Student: A glutamate sits amid the leucines and isoleucines of a largely helical site on this target, a carrier domain-containing protein from Verrucomicrobiota. The binder is a nanobody, numbered sequentially along its chain.

The target sequence is: MEKETSVDILRTMLAENVMLKIDVSTISEETPLFGAEGLGLDSLDALQIIIAVEKKYGISIGDATTARDALQSLGVLRDWINARLGVA

The starting nanobody is: QVQLVESGGGSVQAGGSLRLSCAASGSTISFFALGWYRQAPGKQRELVAAIFSDGRTIYADFVKGRFTISRDNAKNTVYLQMNSLKPEDTAVYYCKAFSVEYWGDFDFSVYWGQGTQVTVSS

Co-folded model of the target and the binder:
């Protein structure tokens, strides 16, 4: 499959699905998505991101451990999605 | 622990309708995000529709207005009304509930039903 995601695509997805007070273009791929050291997203934001990913890529995040691991940062999320899309 | 039990699946001719139900027990679903997913043989499980705790809904592009997700928090139940069914809608349909809590770290909870078969014949 030729299709894959990027951190820039995920920045756009964040802006469309979560109310952020900052310009998404400034978010480092390593910035934690949650918690005091990161973007400060709340529980509803986390669920919105998960569903937006599932909708956009036609995949599912099937358990709590996977959700926690995949949502650490935009970089981690990109790599997780690309692995599911079959992009090596 | 939350248990989810789907019902309402079955066989129908193309153009027909089915209504899936997913009854939850063990905890109230009022603060959960709820979704319907499907898996056809040899394919990955994919989102069909989701409904958030505030009532907002999201649908996969292939739904194209044919399906409607709704929730009844008083009955602890989520529904999927499926109209204008096509043979490509044939799959096992799963209900999913998930939520997030903080304890200094994100604590996700994900629960799945056992699935209900939907078969659409031409």
């Amino acid at each position: 499959m030729e299709k894959e995601t990027s951190v820039d695509i995920l920045r756009t997805m964040l802006a469309e699905n979560v109310m952020l007070k900052i310009d998404v273009s400034t978010i480092s791929e390593e910035t934690p998505l949650f918690g005091a050291e990161g973007l400060g997203l709340d529980s509803l934001d986390a669920l919105q991101i998960i569903i937006a990913v599932e909708k956009k890529y036609g995949i599912s995040i099937g358990d709590a451990t996977t959700a926690r691991d995949a949502l650490q940062s935009l970089g981690v999320l990109r790599d997780w999605i690309n692995a599911r899309l079959g992009v090596a | 622990q939350v248990q989810l039990v789907e019902s309402g699946g079955g066989s129908v001719q193309a153009g027909g309708s089915l209504r899936l139900s997913c009854a939850a027990s063990g905890s109230t679903i009022s603060f959960f995000a709820l979704g319907w997913y499907r898996q056809a043989p040899g394919k990955q499980r994919e989102l069909v529709a989701a409904i958030f705790s505030d009532g907002r809904t999201i649908y996969a592009d292939f739904v194209k207005g044919r399906f409607t997700i709704s929730r009844d928090n008083a009955k602890n139940t989520v529904y999927l009304q499926m109209n204008s069914l096509k043979p490509e809608d044939t799959a096992v349909y799963y209900c999913k509930a998930f939520s997030v809590e903080y304890w200094g770290d994100f604590d996700f909870s994900v629960y799945w039903g056992q699935g209900t078969q939907v078969t659409v014949s031409s």

How does the binder meet that glutamate?

Tutor: Every structure and outcome here is a prediction, not a measurement. The glutamate, target E54, forms a salt bridge with binder K96 and a hydrogen bond with binder Y37. Nearby, the binder's CDR loops cover a hydrophobic patch that includes target L47, I50 and I51.

Student: The first trial makes two substitutions, F52R in CDR2 and F108R in CDR3. What happens?

Tutor: It scores far below the starting design, which remains the working design. Binder F52 lies against target L44, L47, Q48 and I51, while F108 nestles among target I50, A64, A67, R68 and L71. With the arginines, no reliable pose emerges. Burying charge on these mostly nonpolar surfaces is probably costly.

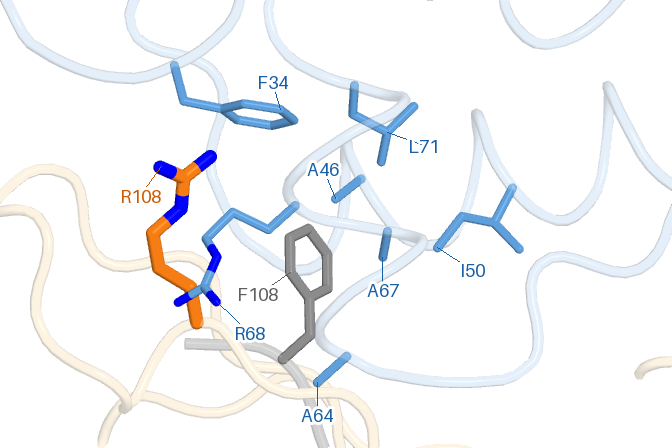
F108R is shown with the old side chain gray, the new one orange and target residues blue, including I50, A67 and L71. Each close-up shows one of several predicted models, with close polar atoms joined by dashes; a bond that most other predictions lack is treated as absent in the text.

Student: What about R56F in CDR2 with F106L in CDR3?

Tutor: The calculation strongly disfavors them. Binder R56 only grazes target L44 and Q48, and F106 rests on target F34 and D42. The variant has no dependable pose, and the old contacts don't explain so large a drop.

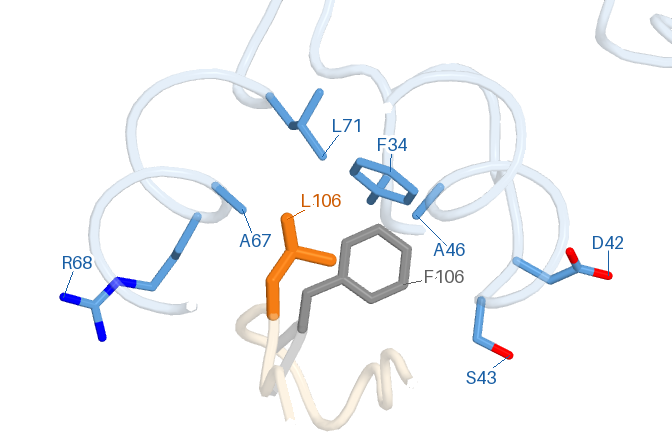
F106L is shown near target F34, D42 and R68.

Student: And S53F in CDR2 with Y102F in CDR3?

Tutor: The predicted result is about level, so neither is kept. Binder S53 just brushes target L44, whereas F53 packs against target L44 and L47. Position 102 loses its faint contact with target S43. Extra hydrophobic contact does not guarantee a gain.

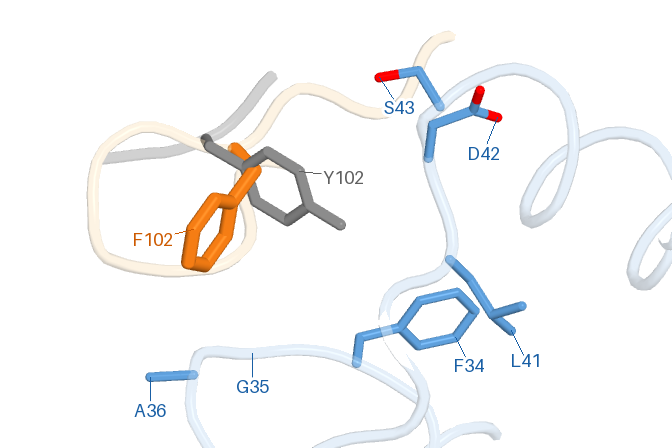
Y102F is shown near target F34, D42 and S43.

Student: How does A33I in CDR1 fare with F108Q?

Tutor: This is a much poorer predicted binder, with no trustworthy pose. Binder A33 touches target L47, where isoleucine might be crowded. Glutamine puts a polar amide in the hydrophobic pocket that F108 fills. Either could be responsible.

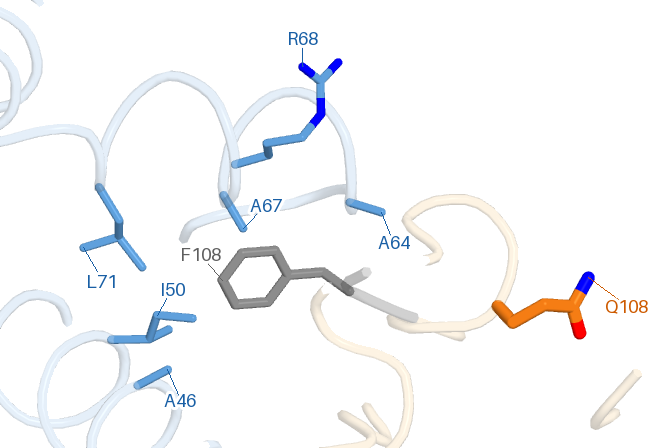
F108Q, with the variant laid onto the earlier pose, is shown near target I50, A67 and L71.

Student: What do I58V in CDR2 and F106I do?

Tutor: The modelled interface improves, and this becomes the working design. Binder V58 keeps the isoleucine's contacts with target I51 and K55. I106 stays on target F34 but leaves D42, and binder V100 adds target A46. Smaller branched side chains may let the loops settle more closely, though neither substitution can take the credit alone.

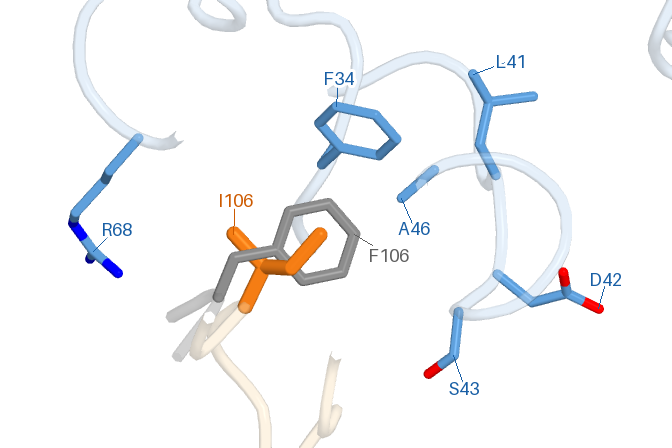
F106I is shown near target F34, D42 and A46.

Student: Next come A50S in CDR2 and S109G in CDR3.

Tutor: They score on a par with the working design, which stands. Binder S50 touches target I51 just as alanine does. G109 gives up a marginal contact with target A64, and binder F108 slips off target I50. These small changes appear to be tolerated.

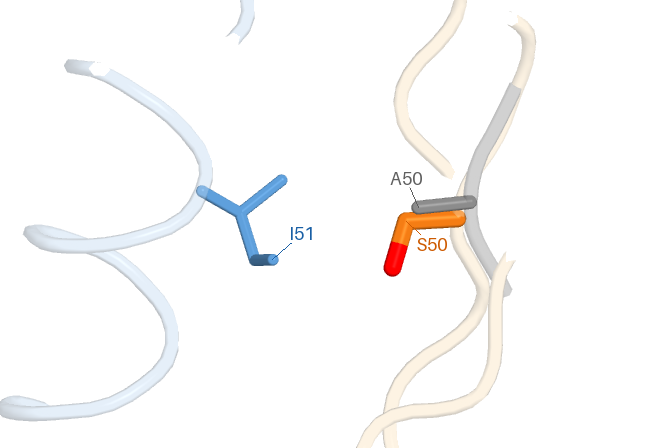
A50S is shown beside target I51.

Student: What about V100E and F108I, both in CDR3?

Tutor: They are computed to be highly unfavorable. Binder E100 retains the backbone hydrogen bond to target S43 and the contact with L47, but loses valine's packing on S43 and A46. Within the F108 pocket, isoleucine reaches only target A64, so it seems too short to stand in for the ring. Binder W103 moves onto target S43 and A46 without rescuing the design.

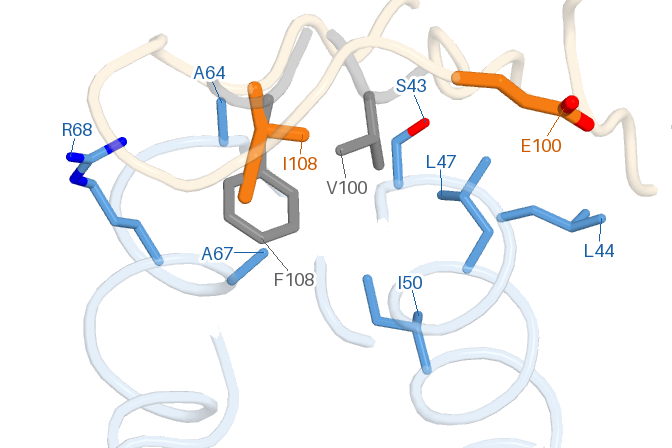
F108I and V100E are shown with target S43, L47, I50 and A64.

Student: And F98Y with Y102D, also in CDR3?

Tutor: The variant scores below the working design. There, binder F98 contacts target L47, I50 and A67, and Y102 leans on target D42. Y98 loses A67, D102 barely reaches D42, and binder F108 lets go of target R68 and L71. A hydroxyl among nonpolar residues could hurt, as could an aspartate near another aspartate.

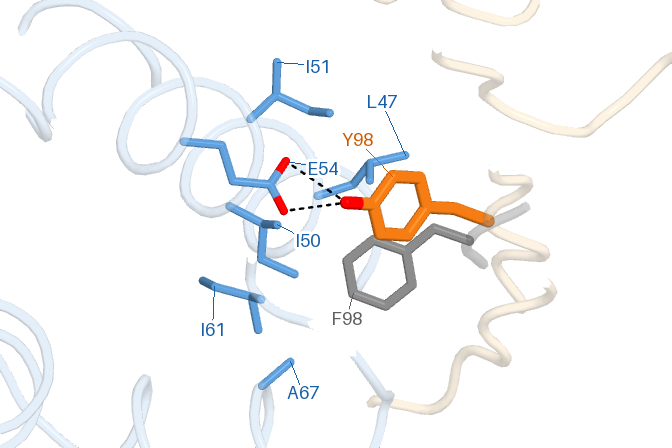
F98Y is shown with target L47, I50 and A67.

Student: How do V100R and D107Q in that loop turn out?

Tutor: The modelled interface deteriorates. Binder R100 keeps packing on target S43, but loses the hydrogen bond and the contacts with target A46 and L47. Position 107 stays peripheral, near target R68. Binder A33 and F108 also shed contacts, suggesting that a long, charged side chain unsettles its neighbors.

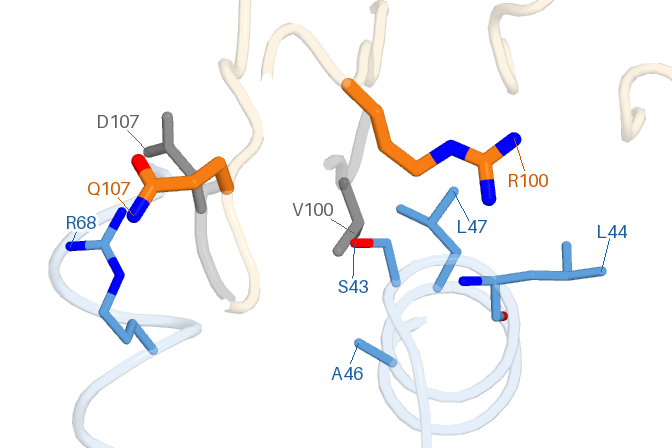
V100R and D107Q are shown with target S43, L47 and R68.

Student: What follows from S30P in CDR1 and F98W?

Tutor: The pair gives a poorer predicted binder. Position 30 makes no lasting target contact either way. Binder W98 stays on target L47 but trades I50 and A67 for I51, while binder V100 loses target A46, L47 and its hydrogen bond to S43. The larger ring may displace the loop.

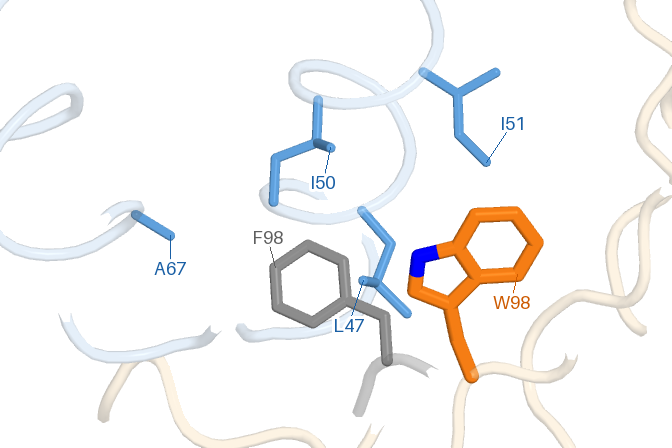
F98W is shown with target L47, I50, I51 and A67.

Student: And R56N with I106D?

Tutor: These are disfavored by the calculation. Binder N56 keeps only a glancing contact with target Q48. D106 abandons target F34, and binder F108 loses target L71. Aspartate is plausibly a poor partner for an aromatic ring, though the change at 56 may contribute.

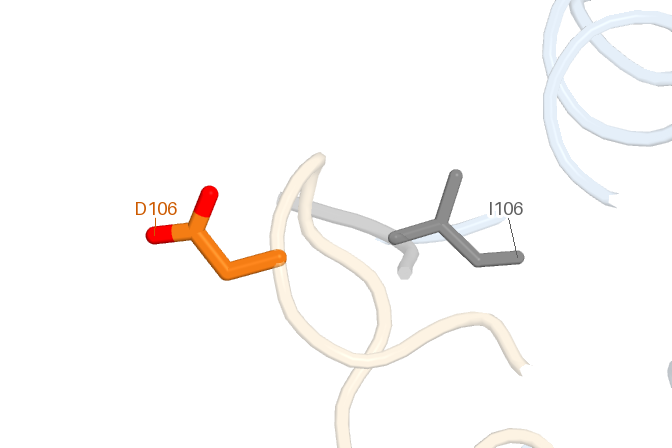
I106D is shown with the old binder laid onto the new pose and no target residue close enough to draw.

Student: What happens with A33V and F52W?

Tutor: The predicted outcome is essentially unchanged, and neither is adopted. Binder V33 touches target L47 as alanine does. W52 holds target Q48 and I51 but releases L44 and L47. Binder F108 gains target A46, while V100 loses its hydrogen bond to target S43, so gains and losses may cancel.

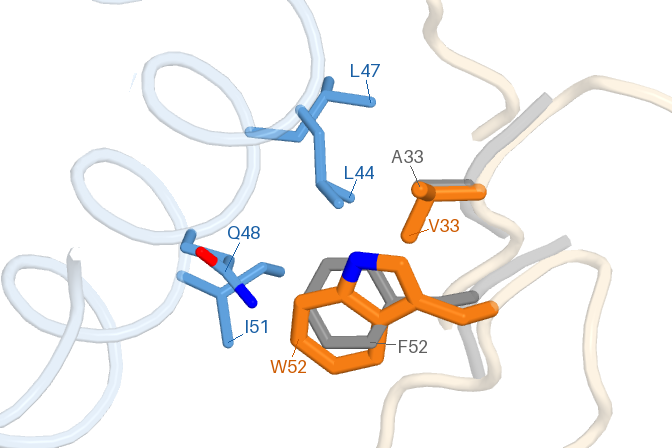
F52W and A33V are shown with target L44, L47, Q48 and I51.

Student: How about V100H with F108V?

Tutor: That design scores far below the working design. Binder H100 retains only its packing on target S43. V108 leaves the phenylalanine's pocket and touches target L47, which binder A33 no longer reaches. As with isoleucine, being hydrophobic seems insufficient at 108.

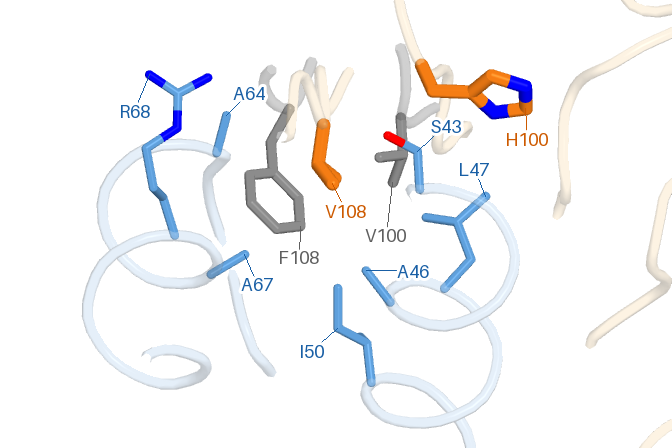
F108V and V100H are shown with target S43, L47, I50 and A67.

Student: And V100S with F108K?

Tutor: The calculation strongly disfavors these too, and yields no convincing pose. Serine offers less nonpolar surface than valine to target A46 and L47, and lysine brings a positive charge to a pocket bordered by target R68. Both probably remove useful packing.

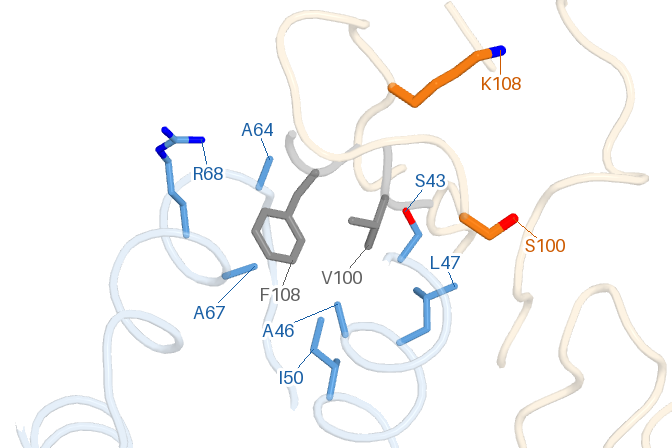
F108K and V100S, with the variant laid onto the earlier pose, are shown near target A46, L47, I50 and R68.

Student: What if A33V is paired with F52Y?

Tutor: This is a better predicted binder and becomes the working design. Binder V33 still touches target L47. Y52 keeps target L44 and Q48 but gives up L47 and I51. Binder A50 loses target I51, V58 loses target K55, and V100 loses its hydrogen bond to target S43, so the contacts don't explain the gain. The F52W variant also carries V33, so in that setting tyrosine is favored over tryptophan, perhaps because it suits the partly polar edge at Q48.

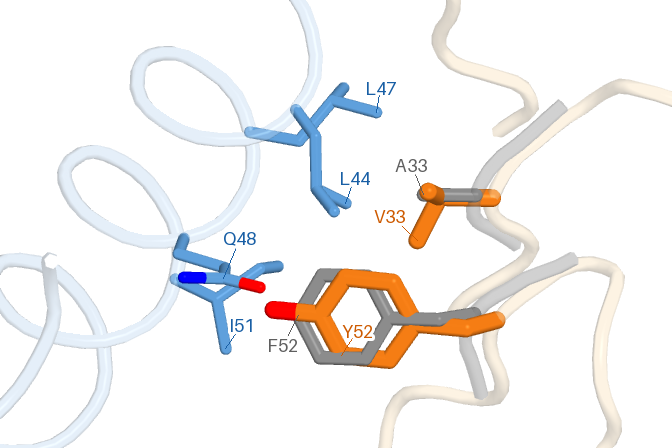
F52Y and A33V are shown with target L44, L47, Q48 and I51.

Student: What about Y52F together with F98Y?

Tutor: They are computed to be unfavorable and are dropped. Binder F52 regains target L47 and I51, but Y98 loses target I50, and binder V100 comes away from target S43, A46 and L47. Both designs with Y98 decline, which hints that the hydroxyl fits badly, although the reversion at 52 could matter too.

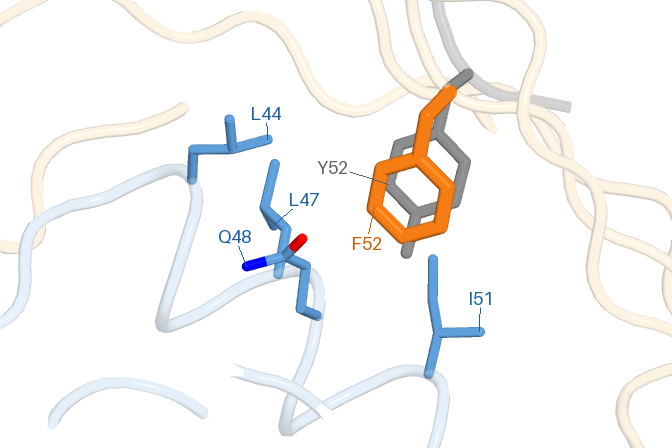
Y52F is shown with target L44, L47, Q48 and I51.

Student: Which design is best overall?

Tutor: The one carrying A33V, F52Y, I58V and F106I. It scores far above the start, and its interface is predicted with confidence.

Its sequence is: QVQLVESGGGSVQAGGSLRLSCAASGSTISFFVLGWYRQAPGKQRELVAAIYSDGRTVYADFVKGRFTISRDNAKNTVYLQMNSLKPEDTAVYYCKAFSVEYWGDIDFSVYWGQGTQVTVSS

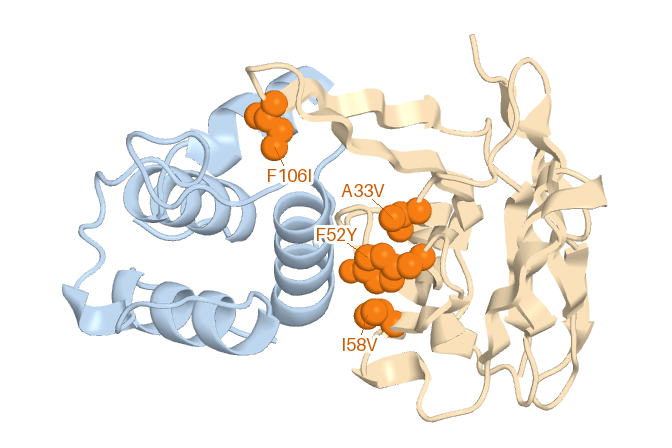
The whole final complex is shown with the target pale blue, the binder pale orange and the side chains that differ from the start as orange spheres.

Student: So what does this target want from a binder?

Tutor: The predictions favor a hydrophobic center built from CDR3. Binder F108 fills the pocket around target I50, A67 and L71, F98 covers target L47 and I50, and compact V100 fits against target S43, A46 and L47. Every variant altering one of these scores lower, though always with a second substitution present.

Around them, the favored binder has valines at 33 and 58, tyrosine at 52 beside target L44 and Q48, and isoleucine at 106 on target F34. Polar contacts complete the modelled interface: binder K96 and Y37 meet target E54, binder D61 pairs with target K55, and binder D105 with target R68. These binder residues are never varied, so their importance is untested.

The predictions argue against charged, polar or smaller side chains at 108, anything bulkier than phenylalanine at 98, and polar or charged replacements at 100. More tentatively, they disfavor charge at 52 and 106.